Side-chain swaps in an antibody against a bacterial cupin domain

A tryptophan, set in a β-strand between a threonine and an asparagine, was the most distinctive residue of the site. The target was an (S)-ureidoglycine aminohydrolase cupin domain-containing protein from Alphaproteobacteria, and the binder was an antibody Fv. All structures and binding effects were computed, not measured.

Target sequence: MVGEPKHRTWNVEDDGEGTYAGLWESTPGEWRIEYDEWEFCHIISGEGTVTHDDGTTLRYGPGDAFVLRPGFRGTWRVDLTTRKHYVIRT

Starting design: VH: QVQLLESGGKLVKPGGSLRLSCAASGFTSKAPNSIWIRQAPGKGLEWISYIDVIRKFVIYADSLMGRFTISRDNAKNSLYLQMNSLRTEDTAVYYCARTENLYDEDGKFFNELGHWGQGTLVTVSS VL: DIVMTQSPLSLPVTPGEPASISCRSSQSLLDSDGDNELEWYLQKPGQSPQLLIYLASNRASGVPDRFSGSGSGTDFTLKISRVEAEDAGVYYCMQDSWNIGTFGGGTKVEIK

Modelled complex:
């Protein structure tokens, strides 16, 4: 973990079958992410970069949407405080 | 009926280890954001650890000095606190609490500790 | 690190009289939505804490309307308009900005 990012989550859906949905927020920082789940991300505000271990990089800003799929290994860097909607399937 | 129930508190010698459990029942959610709080006898409440709904983020109070580990088993709807290298100052009632991820009509999100267990007493003494 | 300071430490109150408890944070508790991440809890003797107020001013479900919270930024107040015997206990404020919680030191309300 690089910097001192602060995270918070407001989960509003849990169907008991592995589906979660809600709102997430992080202040600037960088940390390792390892996904065994599927996650749809819709960026409400902020800027940052998601980098796969193979070097592939996704820069995001407000209004962007993307999916992180099972097996993803890499890092999430927040440059400006980021808020996103998420849907997760496990 | 919604319930959080802590277990595992007992008398332990200094330097020992202990694992606390918190079982949730009556909830429709299996993966709430969850918190451990403790209260030493005659003292105030102390927040000690947090784990988010999908185990991506874990936070500890600095006062724990890396001796405690929070974890969760979503299939069992259970929260755990592994306590190592226990000291007399860890003597306390340990509560688990669950955030309610509420979303009002105005789109405001908030976390609140609306559900608390009854607590389990950990005594660290020779 | 956010420090939460409550006053007074002890508050003896005659039934039917008002009570007021102060909570001050070392940093602003306003979040990016303009909401104050401040909660009030009551711990009655021998019981677990129970939530009274969230987001500084909203009463939790089942909490009587004699309880009200106010304040913004760094200074917050819990008021009980007419104290009843069942209100005895220790009141705690708590900030939970970024899911990192900090409780105030508590205010013991005693019914005379």
């Amino acid at each position: 973990m690089v910097g001192e990012p602060k995270h918070r989550t407001w989960n509003v859906e849990d169907d008991g079958e592995g589906t979660y949905a809600g709102l997430w927020e992080s202040t600037p920082g960088e940390w390792r992410i390892e996904y065994d789940e599927w996650e749809f991300c819709h960026i409400i505000s902020g800027e940052g970069t998601v980098t796969h271990d193979d070097g592939t990089t996704l820069r995001y800003g407000p209004g962007d949407a993307f999916v992180l799929r099972p097996g993803f290994r890499g890092t999430w860097r927040v440059d400006l405080t980021t808020r996103k909607h998420y849907v997760i399937r496990t | 009926q919604v319930q959080l129930l802590e277990s595992g508190g007992k008398l332990v010698k200094p330097g020992g280890s202990l694992r606390l459990s918190c079982a949730a029942s009556g909830f429709t959610s299996k993966a709430p954001n969850s918190i451990w709080i403790r209260q030493a006898p005659g003292k105030g409440l102390e927040w000690i650890s947090y784990i988010d709904v999908i185990r991506k983020f874990v936070i500890y109070a600095d006062s724990l000095m890396g001796r405690f580990t929070i974890s969760r088993d979503n299939a069992k709807n259970s929260l755990y606190l592994q306590m190592n290298s226990l000291r007399t100052e860890d003597t306390a009632v340990y509560y688990c609490a669950r955030t309610e991820n509420l979303y009002d009509e105005d789109g405001k999100f908030f976390n609140e500790l609306g559900h608390w267990g009854q607590g389990t007493l950990v005594t660290v003494s020779s | 690190d956010i420090v939460m300071t409550q006053s007074p430490l002890s508050l003896p109150v005659t039934p039917g009289e008002p009570a007021s408890i102060s909570c001050r944070s070392s940093q602003s508790l306003l979040d990016s939505d303009g909401d104050n991440e401040l909660e009030w809890y009551l711990q009655k003797p021998g019981q677990s804490p129970q939530l009274l107020i969230y987001l500084a001013s909203n009463r939790a479900s089942g909490v009587p309307d004699r309880f009200s919270g106010s304040g913004s930024g760094t200074d917050f107040t819990l008021k009980i308009s007419r104290v009843e015997a069942e209100d005895a206990g220790v009141y705690y404020c708590m900030q939970d900005s970024w899911n990192i919680g900090t409780f105030g030191g508590g205010t013991k309300v005693e019914i005379k």

Numbering ran sequentially along each chain, following no antibody scheme. The prefixes H: and L: denote the binder's heavy and light chains, and unprefixed residues belong to the target. Each design was made from the current lead, initially the starting antibody.

The variant combining H:serine 29 to glycine with L:glutamate 37 to glutamine had a predicted grip no tighter or looser than before. In CDR-H1, H:Ser29 had only grazed Asp14, whereas glycine formed a backbone-to-backbone hydrogen bond with it. In CDR-L1, the neutral glutamine gave up a salt bridge to Arg8. These effects may have cancelled, and neither swap was kept.

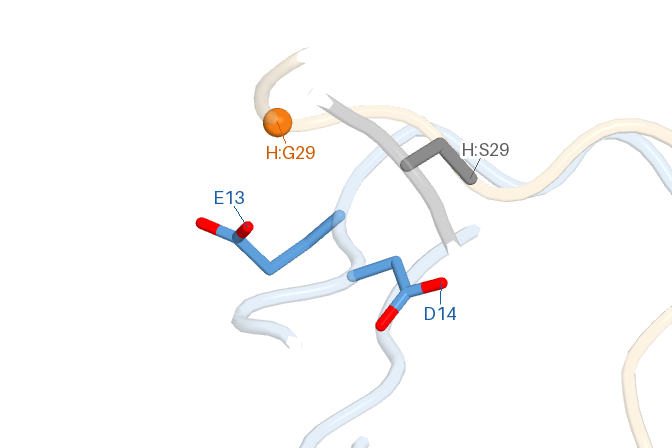
H:serine 29 to glycine near Glu13 and Asp14, with the old binder overlaid on the new pose, the old side chain gray, the new residue orange and the target blue. Only one of the repeated predictions is pictured each time, with dashes for its possible hydrogen bonds; a bond that most other predictions lack is treated as absent in the text.

Swapping H:alanine 31 to lysine and L:tryptophan 98 to tyrosine left predicted affinity about level. H:Ala31 had packed against Tyr20 and bonded through its backbone to Asp14, but lysine merely brushed both. In CDR-L3, tyrosine preserved the aromatic packing against Lys6, His7, Arg8, Glu25 and Thr27, and added a hydrogen bond to Glu25. Both swaps were dropped.

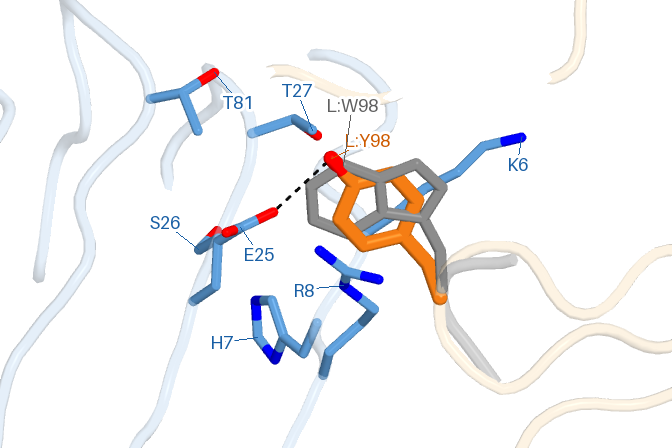
L:tryptophan 98 to tyrosine among Lys6, His7, Arg8, Glu25 and Thr27.

With H:phenylalanine 109 to tyrosine in place, the binder was predicted to match the current lead. This CDR-H3 ring still lay against Trp10 and Leu23, but lost its Val12 contact and its backbone hydrogen bond to Trp10. The added hydroxyl found no steady partner, and the lead stood.

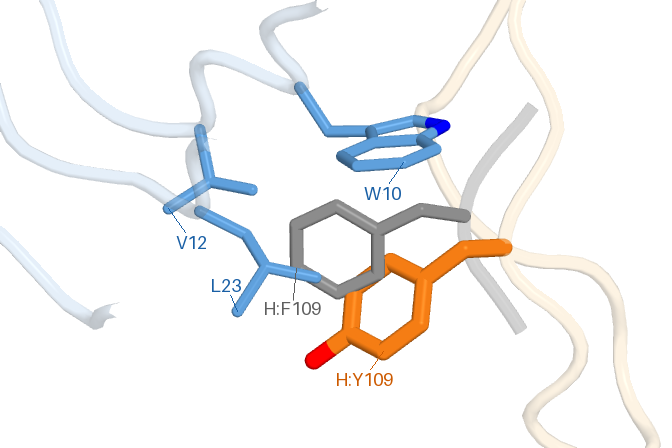
H:phenylalanine 109 to tyrosine beside Trp10, Val12 and Leu23.

Modelled binding improved after the swap of H:threonine 28 to lysine. Threonine had scarcely reached Asp14, while the longer lysine packed against Asp15. A positive charge plausibly suited this acidic stretch, although no salt bridge appeared. Contacts also shifted elsewhere, with H:Asn101 replacing H:Asn33 as a partner of the Thr9 backbone. This design became the current lead.

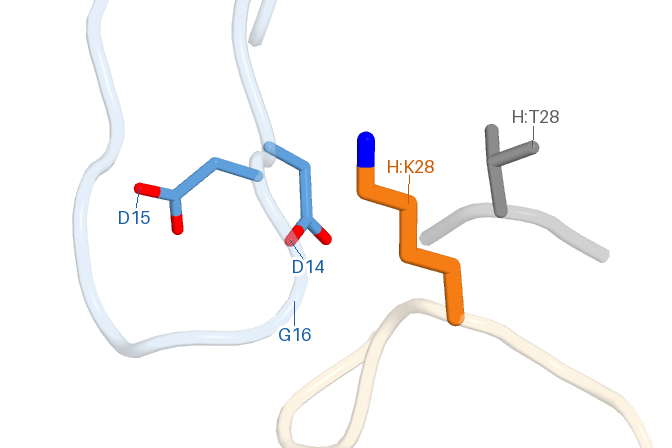
H:threonine 28 to lysine near Asp14, Asp15 and Gly16.

The design pairing H:asparagine 101 to alanine with H:phenylalanine 109 to tyrosine was predicted to grip more tightly. In CDR-H3, alanine surrendered the bond to the Thr9 backbone and settled against Trp10 and Asn11. Tyrosine retained the packing on Trp10 and Leu23, reached Val12 and hydrogen-bonded to His85. Since tyrosine alone had been neutral earlier, the smaller neighbour may have helped it fit, though alanine was never tested separately. Both swaps were carried forward.

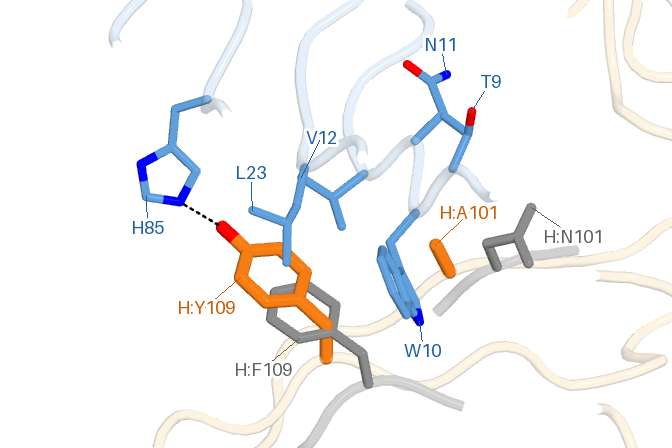
H:asparagine 101 to alanine and H:phenylalanine 109 to tyrosine around Trp10, Asn11, Val12, Leu23 and His85.

Changing H:asparagine 33 to glutamine brought a gain in predicted affinity. The asparagine in CDR-H1 had made only marginal contact with Thr9, whereas glutamine hydrogen-bonded to the backbone of Thr9 and Asn11. An extra methylene apparently brought the amide within reach of the strand. Nearby, H:Asp52 gained packing on Thr9, and H:Val53 on Asn11 and Tyr20. The swap was kept.

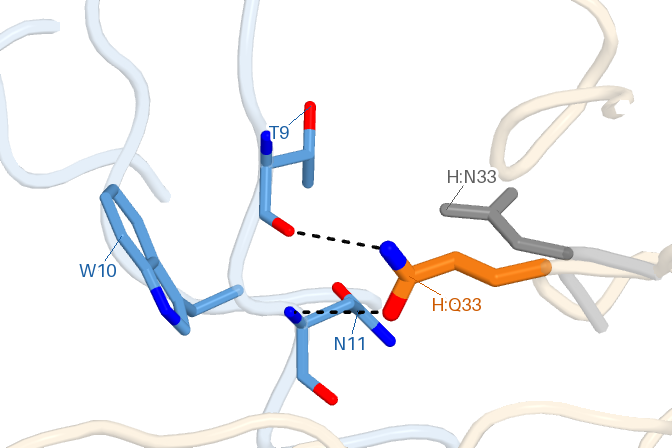
H:asparagine 33 to glutamine alongside Thr9, Trp10 and Asn11.

With H:alanine 101 to tryptophan, the binder fell far below the current lead in predicted binding. Tryptophan still touched Trp10 and bonded to the Thr9 backbone, but lost alanine's contact with Asn11. The hydrogen bonds from H:Gln33 to Asn11 and H:Tyr109 to His85 also disappeared, suggesting that the bulky indole displaced its neighbours. Alanine stayed.

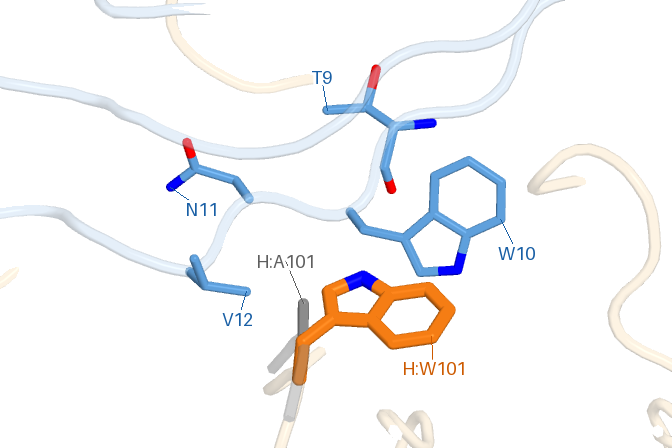
H:alanine 101 to tryptophan beside Thr9, Trp10, Asn11 and Val12.

Computed binding remained comparable after L:alanine 60 to phenylalanine. Neither residue at this CDR-L2 position made lasting contact with the target, so the ring presumably had nothing to pack against. A distant hydrogen bond between H:Ser29 and Asp14 lapsed without evident cost. The swap was not adopted.

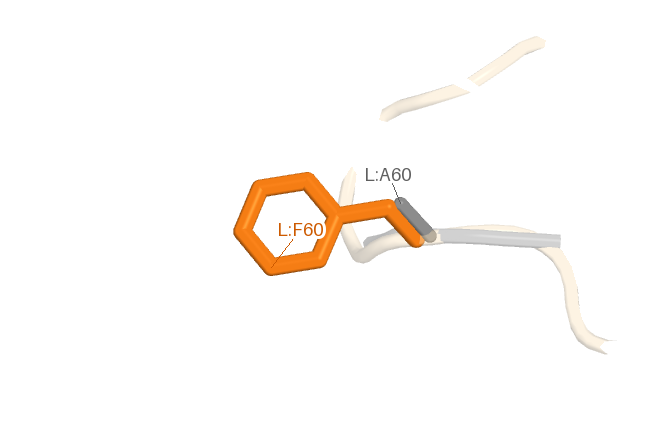
L:alanine 60 to phenylalanine, with no target residue near enough to draw.

The variant carrying H:serine 29 to glycine alone had a much looser predicted grip. In this lead, serine packed against Asp14 and hydrogen-bonded to it, while glycine only skimmed Asp14 and Gly16. That bond had just proved dispensable, so its loss was an incomplete explanation. Glycine may have loosened a loop that now held the strand through H:Gln33, whose bond to Asn11 vanished. When tolerated earlier, glycine had made its own backbone bond to Asp14. Serine was retained.

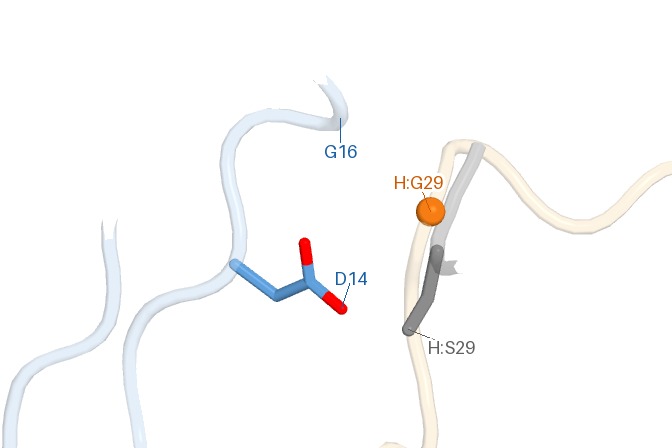
H:serine 29 to glycine near Asp14 and Gly16.

Swapping H:lysine 30 to tyrosine caused a large loss of predicted affinity. Both residues made only glancing contact with Asp14, so direct interactions explained little. Replacing a positive charge with a ring may have rearranged CDR-H1, since H:Lys28 left Asp15, H:Ala31 left Tyr20 and H:Gln33 lost its bond to Asn11. The swap was discarded.

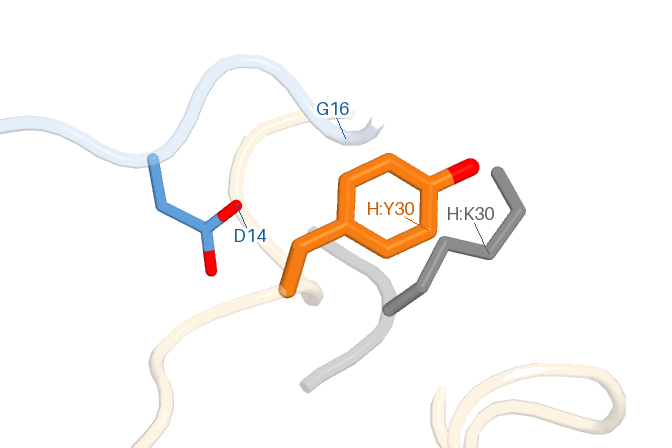
H:lysine 30 to tyrosine near Asp14 and Gly16, with the old binder overlaid on the new pose.

With L:asparagine 99 to serine in place, the binder was expected to perform about as well as the current lead. Asparagine had rested against Arg8 and bonded to the Thr9 backbone, and the shorter serine bonded to the His7 backbone instead. One hold on the strand apparently substituted for another, and the lead was unchanged.

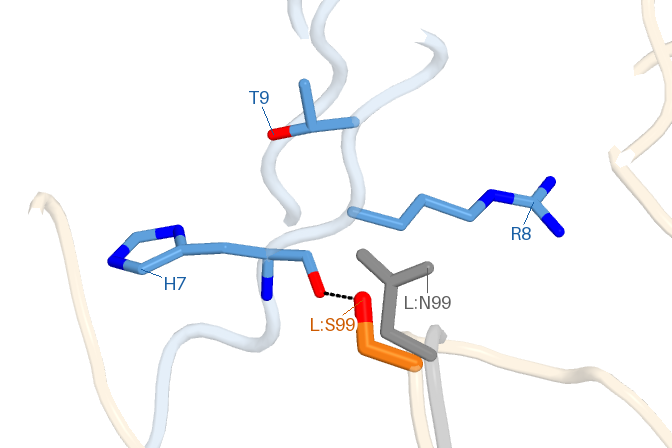
L:asparagine 99 to serine alongside His7, Arg8 and Thr9.

Predicted binding stayed similar after H:leucine 102 to glycine. Leucine had no persistent target contact and glycine only brushed Val12, suggesting that this CDR-H3 side chain contributed little. H:Lys28 lost its packing on Asp15 with no clear penalty. The swap was set aside.

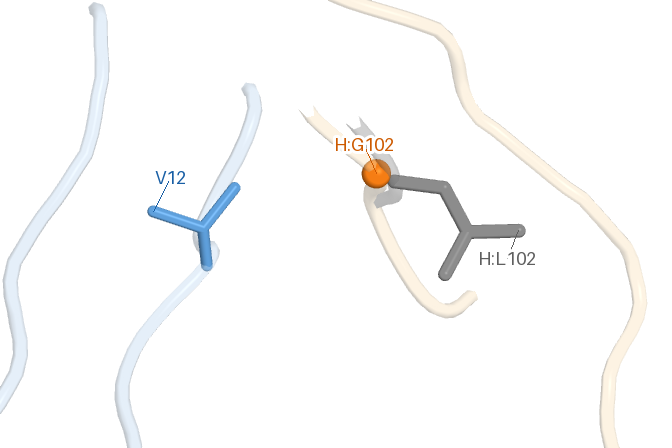
H:leucine 102 to glycine near Val12.

The modelled grip of the H:lysine 56 to asparagine variant was far looser than before. From CDR-H2, lysine had formed salt bridges with Glu37 and Glu39, whereas the shorter, uncharged asparagine made no stable contact. Losing this charge pairing was the likeliest cause, although CDR-H1 contacts also shifted around Asp14 and Tyr20. Lysine remained in the lead.

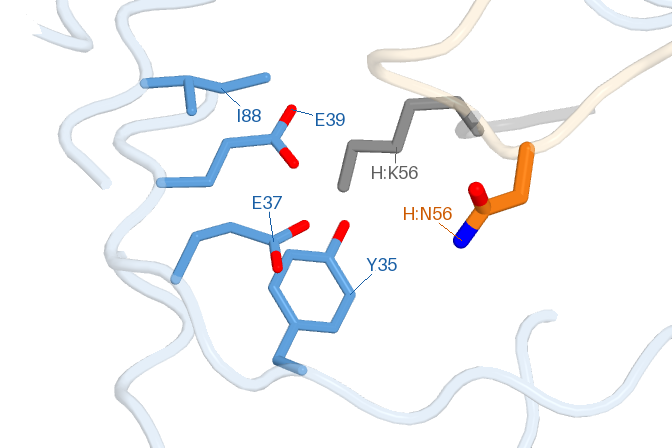
H:lysine 56 to asparagine near Tyr35, Glu37, Glu39 and Ile88.

Together, H:alanine 31 to glycine, H:arginine 55 to histidine and L:asparagine 99 to serine gave a gain in predicted affinity. Arginine had lacked a steady partner, but the compact histidine ring hydrogen-bonded to Thr9 and packed against Thr9, Trp24 and Tyr86. Glycine exchanged packing on Tyr20 for a backbone bond to Asp14, while H:Pro32 took up the Tyr20 contact. Serine again bonded to the backbone of His7 in place of Thr9. Its earlier neutrality pointed toward the heavy-chain swaps, but neither was isolated. All three were kept.

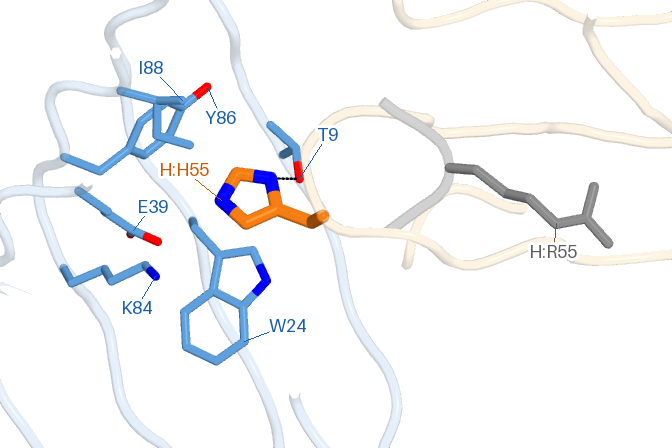
H:arginine 55 to histidine among Thr9, Trp24 and Tyr86, with the old binder overlaid on the new pose.

With H:proline 32 to aspartate, H:leucine 102 to methionine and H:tyrosine 109 to phenylalanine, the binder was predicted to underperform the current lead by a wide margin. Aspartate kept proline's packing on Tyr20 and added a hydrogen bond, but placed a negative charge near Asp14, which lost its bond to H:Gly31. Methionine lacked even leucine's faint contact with Val12, and phenylalanine kept its packing but could not bond to His85. Repulsion and lost hydrogen bonds were plausible causes that could not be separated. None of the swaps was kept.

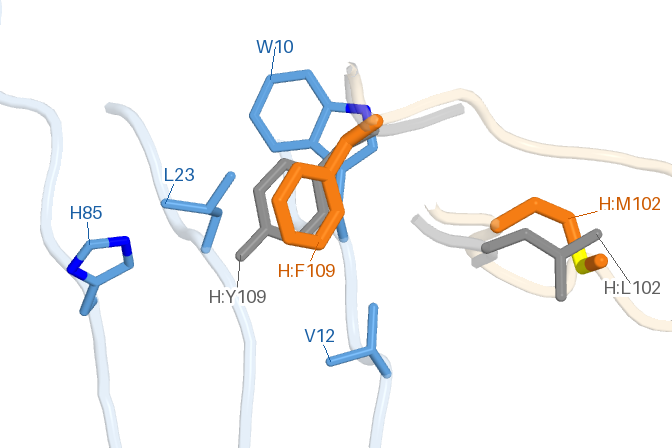
H:tyrosine 109 to phenylalanine and H:leucine 102 to methionine, shown with Trp10, Val12, Leu23 and His85.

The best design overall carried H:Lys28, H:Gly31, H:Gln33, H:His55, H:Ala101, H:Tyr109 and L:Ser99. Its interface was modelled with confidence, and its predicted binding was far better than that of the starting antibody.

Final design: VH: QVQLLESGGKLVKPGGSLRLSCAASGFKSKGPQSIWIRQAPGKGLEWISYIDVIHKFVIYADSLMGRFTISRDNAKNSLYLQMNSLRTEDTAVYYCARTEALYDEDGKYFNELGHWGQGTLVTVSS VL: DIVMTQSPLSLPVTPGEPASISCRSSQSLLDSDGDNELEWYLQKPGQSPQLLIYLASNRASGVPDRFSGSGSGTDFTLKISRVEAEDAGVYYCMQDSWSIGTFGGGTKVEIK

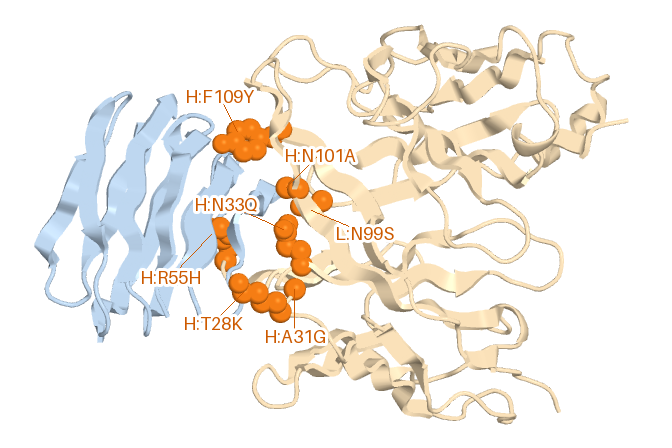
The whole final complex, with the target pale blue, the binder pale orange and side chains that differ from the start as orange spheres.

The predictions favored a binder that followed the target strand from His7 to Val12, hydrogen-bonding to its backbone through glutamine at H:33 and a small polar residue at L:99. Around Trp10, they favored a small side chain at H:101 together with a tyrosine at H:109 able to reach His85. Aromatic rings covered the adjoining surfaces, with histidine at H:55 against Trp24 and Tyr86, and tryptophan or possibly tyrosine at L:98.

They also favored complementary charges: lysine at H:56 facing Glu37, lysines at H:28 and H:30 near Asp14 and Asp15, and the retained acidic CDR-L1 residues facing Arg8 and Arg83. The changes to avoid, on these predictions, were bulk at H:101, loss of the long cationic side chain at H:56, tyrosine at H:30 and, in the later CDR-H1 loop, glycine at H:29. An acid at H:32 combined with loss of the H:109 hydroxyl was likewise disfavored.